# Fitting a minibinder to a helix and strand of a C2 domain protein

A binder at this site had to accommodate nonpolar side chains, charged groups and exposed backbone close together. The target, a C2 domain-containing protein from flowering plants (Mesangiospermae), presented a helix bearing leucine and isoleucine beside a strand bearing arginine and lysine.

Target sequence: MGEPVGMLKVIVVQGKRLVIRDFKSSDPYVIVKLGNQTAKTKVINSCLNPVWNEELSFSLMDPVGVLYLEVFDKDRFKADDKMGHAHLSLQPIVSAARLRQILGVSSGETTLRKVIPDPDNCLVRESCVSCINGEVVQDVWLRLCGVESGEIQLQIKLMDPPAAP

Starting binder: GKIIKYKLMELLVEDSGDVYVKSRASNKEAVKFLKANFHEFPNKKKAQKVIDLLEEENNENETFDIKIKAQ

A model of the two together, with the target as the first chain:
Amino acid sequence: MGEPVGMLKVIVVQGKRLVIRDFKSSDPYVIVKLGNQTAKTKVINSCLNPVWNEELSFSLMDPVGVLYLEVFDKDRFKADDKMGHAHLSLQPIVSAARLRQILGVSSGETTLRKVIPDPDNCLVRESCVSCINGEVVQDVWLRLCGVESGEIQLQIKLMDPPAAP
Amino acid sequence: GKIIKYKLMELLVEDSGDVYVKSRASNKEAVKFLKANFHEFPNKKKAQKVIDLLEEENNENETFDIKIKAQ
């Protein structure tokens, strides 16, 4: 179909100050989407500051898209309630990977790109895209939209396609 | 080391000869800055590849930090 750019590893690290959807707490999980691809975390019971540390994998194809997240409260007796959503452009991490190839960075830590909080994105703070021991990594804090509070921390990594020598 | 600043961009020539560039400007402005200081780069081939990449991507709202090593 399209030409693969690489494999995107999305680590859903944690949430902070998530909204209450079930009595005094929530049972949060995260759905992550990229194009036609969907993956989700496990549910953390009764926690507004969940720590998932769960790795999800996506194929990244040309043209480069946007990562979408939605947080849900798992309800055993009713439909799950929404706890907010966010998005993340993948252009910066792809650009950083191209820079890494040009620069030949293979060891240590080198910052390649920075993305600044802006009204049109969900960033809570400056997000650096770095090469750490040859891996292109971006650490991200996203503000959840559509709700009164909540942030999600992601760490994303862009790996070369499996066929790359 | 030598420091060159221009608008939202900065270039540092380290004692090693490595050149570090930080930019908070558009790719278009960054390309002009890199071309104007092309003589400072220890590896002209790599510097040119970075310029070519920035011209291709045409991203106006992204920043970069890069280092081109003397080796």

All structures and outcomes were computed, and none was checked by experiment. Each trial edited the incumbent, the best design so far. The binder had 71 residues, so every higher residue number belongs to the target.

## Trial 1: N27→D

N27, in the binder's first helix, only grazed target R113. Its replacement by aspartate was favored by the calculation and carried forward. D27 formed a salt bridge with R113, which probably explained the gain. Binder E62 also came to rest against R113, and T63 against target I116.

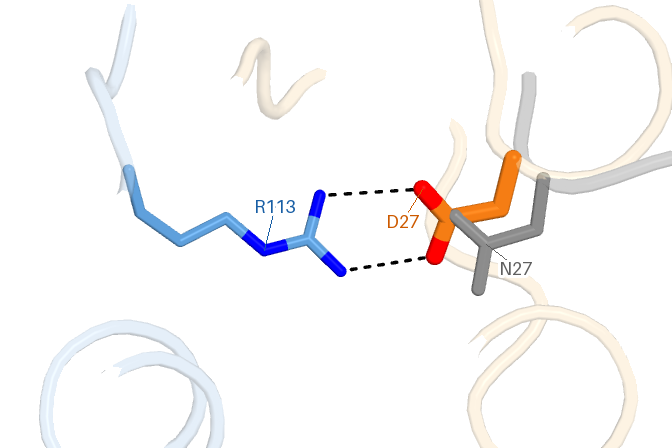
N27→D beside target R113, with the old side chain in gray, the new one in orange and the target in blue. These views use one predicted model apiece and draw its polar contacts as dashes; some don't hold up in repeat predictions, and the text doesn't count them.

## Trial 2: R24→E

This edit reversed the charge of binder R24, a loop residue with no steady target contact. The prediction hardly moved, and the incumbent stayed. E24 found no lasting partner either, which may explain the indifference, although T63 lost its contact with target I116.

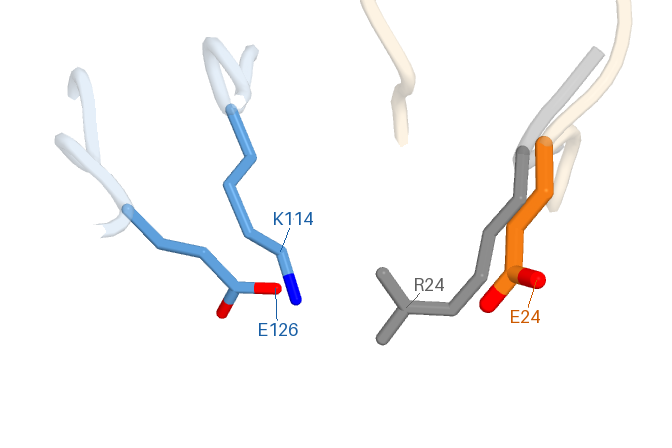
R24→E with target K114 and E126.

## Trial 3: E57→N

E57, in the binder's second helix, hydrogen-bonded to target S95 and formed salt bridges with R98 and R113. Asparagine gave a better predicted binder, which became the incumbent. N57 hydrogen-bonded to target Q91 instead. Elsewhere, N61 bonded to target D118, E62 met V115 and I66 met L99, while K46 lost its bond to the L103 backbone. The shorter, neutral side chain may have allowed a resettling worth more than the salt bridges.

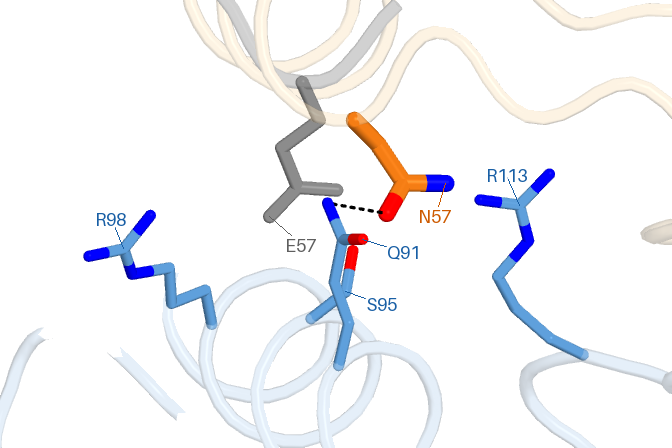
E57→N with target Q91, S95, R98 and R113.

## Trial 4: N59→L

Leucine replaced N59, a binder loop residue without a regular target partner. The result was a predicted loss, and the incumbent stood. L59 lay against target Q91 and N61 against D118, but I66 left L99. These exchanges did not clearly explain the loss.

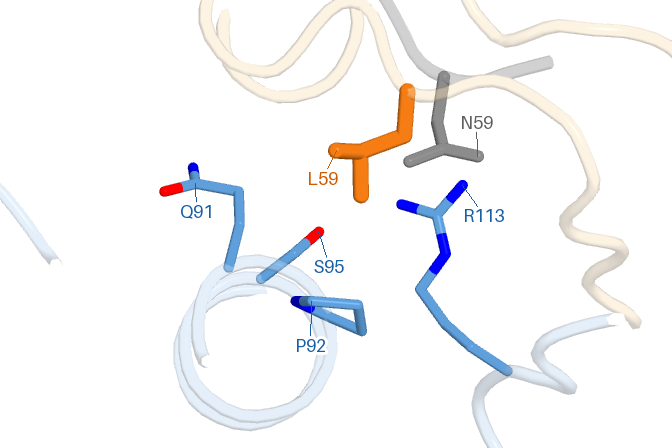
N59→L with target Q91, P92, S95 and R113.

## Trial 5: K46→Y, N57→H and F64→V

Binder K46 brushed target I102 and L103, N57 bonded to Q91, and F64, in the fourth strand, leaned on R113. Editing all three was strongly disfavored by the calculation. The variant could not be placed reliably on the target, so its contacts were unknown and no single edit could be blamed.

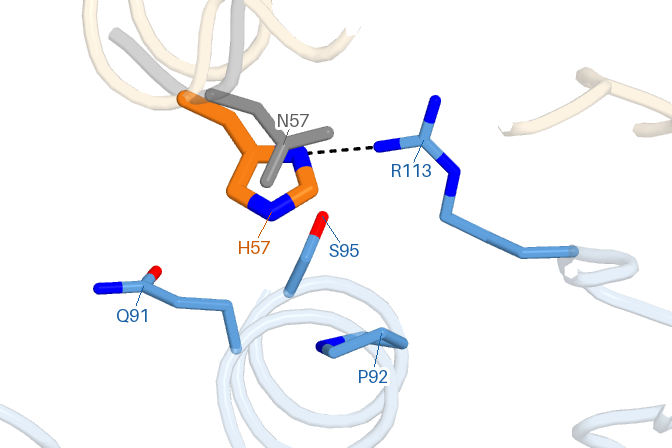
N57→H with target Q91, P92, S95 and R113.

## Trial 6: N59→L, E62→V and T63→G

Binder N59 still lacked a partner. In the fourth strand, E62 touched target P92 and V115 and formed a salt bridge with R113, while T63 paired with the K114 backbone and touched I116. Together the edits produced a large predicted gain, and all were carried forward.

L59 now reached target P92 as well as Q91, and V62 rested on R113. G63 kept the K114 pairing and added a backbone hydrogen bond to R113. N61 traded its bond to D118 for packing, and I66 left L99. Because L59 alone had been disfavored, the strand edits probably supplied the gain or changed the leucine's setting, perhaps by letting the backbone fit more closely.

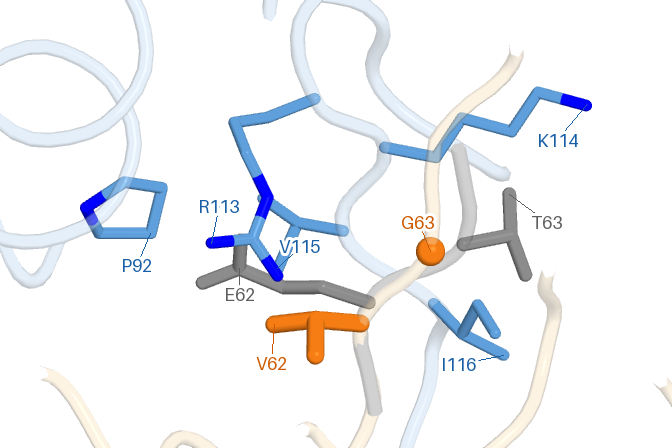
E62→V and T63→G with target P92 and R113 through I116.

## Trial 7: R24→K, L54→D and I66→V

Binder R24 now formed a salt bridge with target E126, close to the like charge of K114. L54, in the second helix, skimmed R113, and I66 contacted L103. The variant was less likely to bind, by the model, and was dropped. K24 kept the salt bridge and V66 touched target L99, L103 and L112, but L59 lost P92. D54 scarcely reached R113, so exchanging leucine for a poorly paired charge was one possible cost.

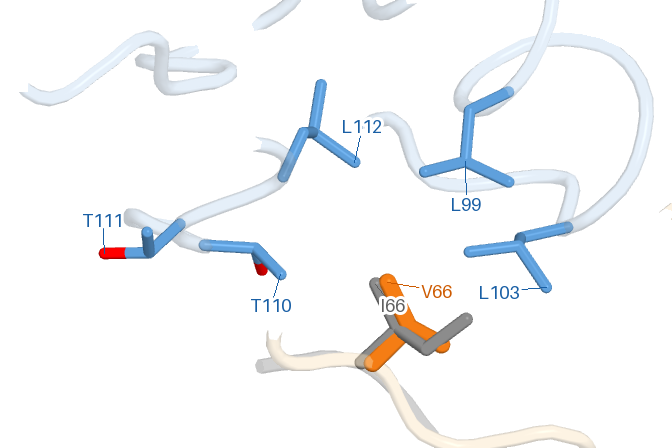
I66→V with target L99, L103 and T110 through L112.

## Trial 8: D65→S

D65, in the binder's fourth strand, paired backbone to backbone with target T111. Serine left the prediction essentially unchanged and was not adopted. S65 made only glancing contact with T111 and L112, while N61 regained its hydrogen bond to target D118, possibly in compensation.

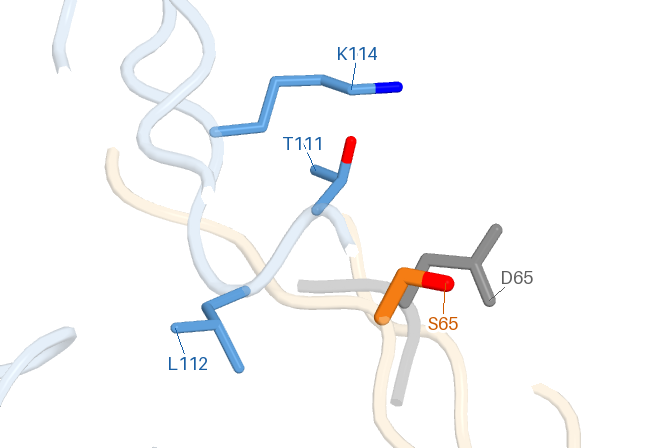
D65→S with target T111, L112 and K114.

## Trial 9: R24→Q, G63→W and D65→N

Binder R24 paired with target E126, while the G63 backbone bonded to R113 and K114, and that of D65 to T111. The calculation showed no clear preference, so the incumbent remained. Q24 lost the salt bridge and N65 the pairing, but W63 preserved the backbone bonds and lay against target K114 and I116. Those bonds evidently did not require glycine.

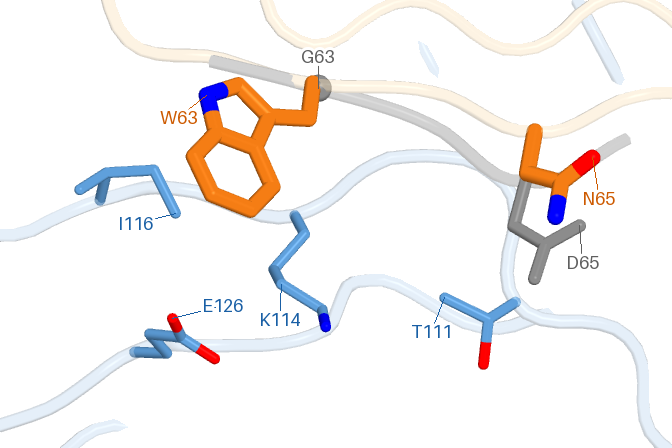
G63→W and D65→N with target T111, K114, I116 and E126.

## Trial 10: K46→I

K46, in the binder's second helix, rested against target I102 and L103. Isoleucine brought neither a predicted gain nor a loss, and lysine stayed. The shorter, branched I46 hardly reached either residue, suggesting that this contact contributed little.

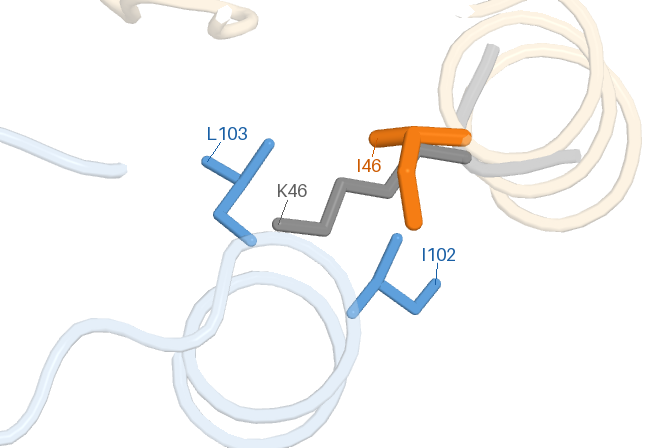
K46→I with target I102 and L103.

## Trial 11: L53→V, N57→Q and N61→V

On the binder's second helix, L53 nestled against target R98, L99 and I102, and N57 now hydrogen-bonded to S95. Loop residue N61 paired with the I116 backbone and touched D118. The combination was a far poorer predicted binder. V53 no longer reached I102, and Q57 touched S95 without bonding, whereas V61 kept the backbone pairing. The helix edits were thus plausible causes, though neither was tested alone.

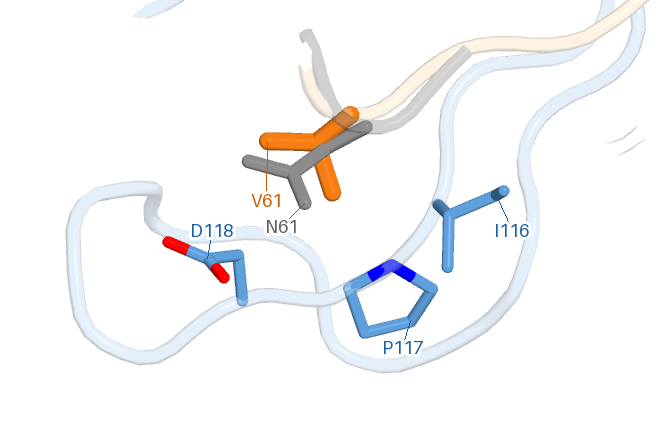
N61→V with target I116, P117 and D118.

## Trial 12: D27→L, E56→R and K67→L

Binder D27 and second-helix E56 formed salt bridges with target R113 and R98, respectively, while fourth-strand K67 grazed L103. A large predicted loss followed, and no dependable binding arrangement emerged. Removing both acids and adding a positive charge near R98 may have spoiled the electrostatic match, but the edits could not be separated.

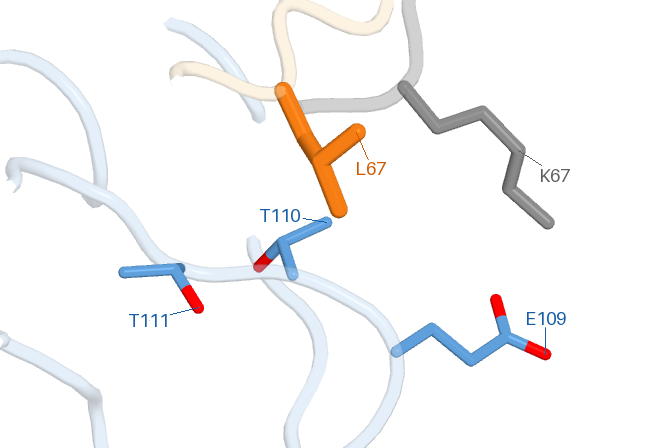
K67→L with target E109, T110 and T111, the variant superimposed on the incumbent's pose.

## Trial 13: D27→Q, V62→M and G63→L

All three binder residues engaged target R113: D27 by charge, V62 by packing and G63 through its backbone, which also bonded to K114. By the model, this variant was much less likely to bind. Q27 had no stable partner, M62 and L63 only brushed the target, and the backbone bonds at position 63 disappeared. Contacts with target E126, S95 and P92 also went, suggesting that the disturbance spread beyond R113.

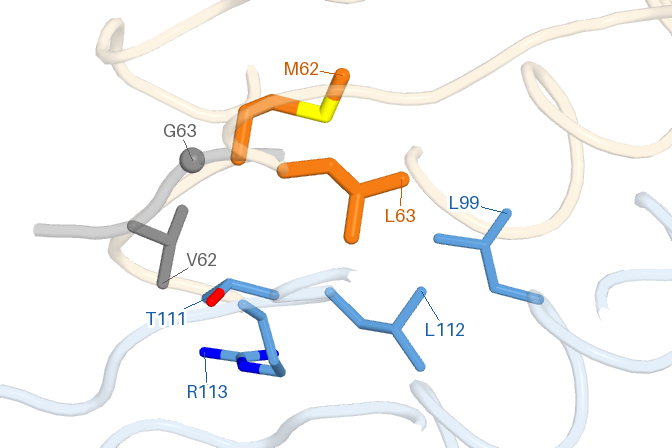
G63→L and V62→M with target L99 and T111 through R113, the old binder superimposed on the new pose.

## Trial 14: R24→D

Binder R24 lay near target K114 while pairing with E126. With aspartate, predicted binding was about the same, and arginine was retained. D24 formed a salt bridge with K114 instead, apparently an even exchange.

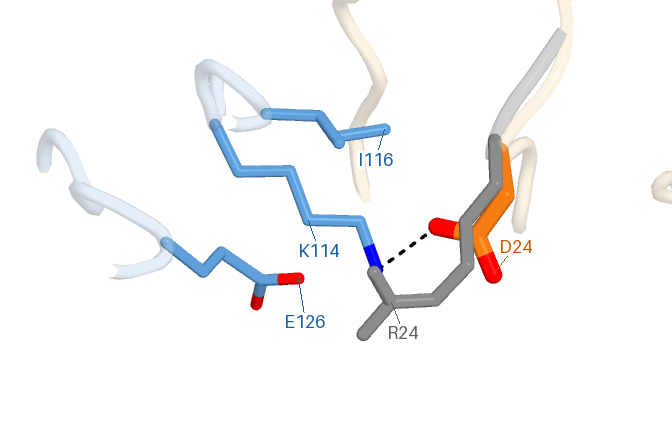
R24→D with target K114, I116 and E126.

## Trial 15: V62→D

Aspartate replaced binder V62, which sat against target R113. The calculation disfavored the edit. D62 touched V115 and formed no salt bridge with R113, although D65 gained backbone pairing with target L112 and a salt bridge with K114. Lost packing against R113, or the cost of stripping water from an unpaired acid, may have outweighed these additions.

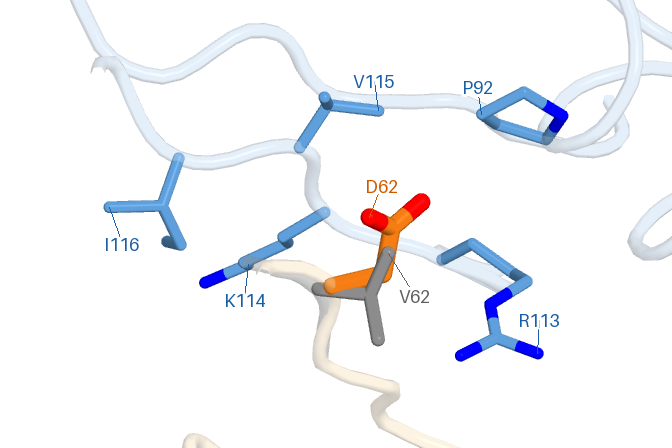
V62→D with target P92 and R113 through I116.

## Trial 16: K46→F, N61→Y and V62→D

Binder K46 contacted target I102 and L103, N61 engaged I116 and D118, and V62 met R113. The edits made a much poorer predicted binder. F46 only skimmed I102, Y61 kept the loop's contacts, and D62 again touched V115 in place of R113. The loss exceeded that from V62→D alone, implicating one or both aromatic edits, although the contacts did not reveal why.

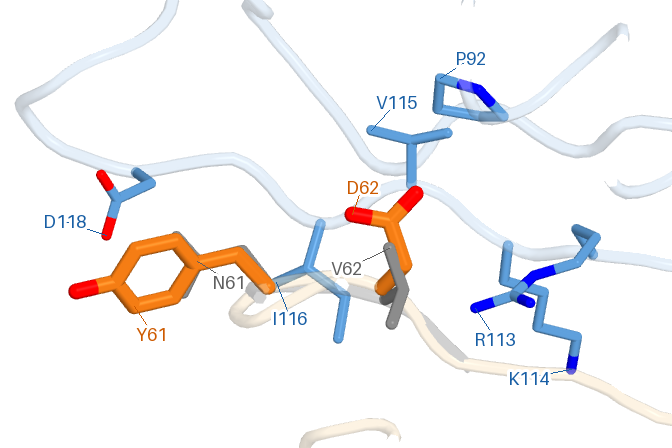
N61→Y and V62→D with target P92, R113 through I116, and D118.

## The best design

The trial 6 variant ranked best overall and was a far better predicted binder than the start. It carried N27→D, E57→N, N59→L, E62→V and T63→G.

Final sequence: GKIIKYKLMELLVEDSGDVYVKSRASDKEAVKFLKANFHEFPNKKKAQKVIDLLEENNLENVGFDIKIKAQ

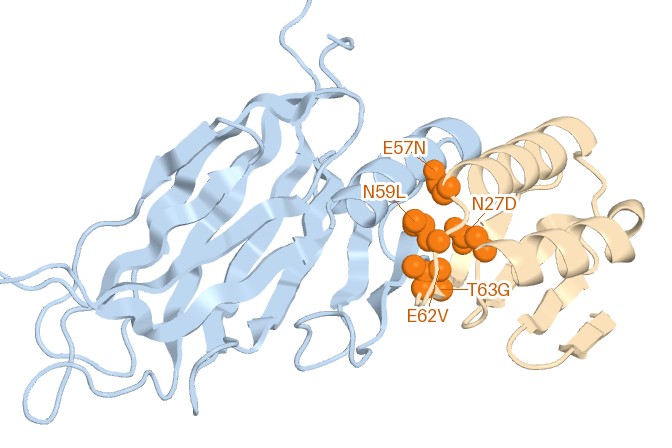
The final complex, with the target pale blue, the binder pale orange and side chains that differ from the start as orange spheres.

## What this target wants from a binder

Along the target helix, the predictions favored leucine at binder position 53 against R98, L99 and I102, supported by nonpolar V50 and I66. They preferred a short, neutral amide at 57. Leucine at 59 covered target Q91 and P92, but was favored only alongside the edits at 62 and 63.

Along the target strand, the favored design surrounded R113 with an acid at binder position 27, compact, nonpolar V62 and aromatic F64. Binder positions 61, 63 and 65 paired with the target backbone. Positions 24, 46 and 65 tolerated the single edits tried, and 63 accepted tryptophan in one combination.

The predictions argued against aspartate at 62. They also disfavored combinations that shortened L53 while lengthening N57, or removed the acid facing target R113, with or without E56, the acid facing R98.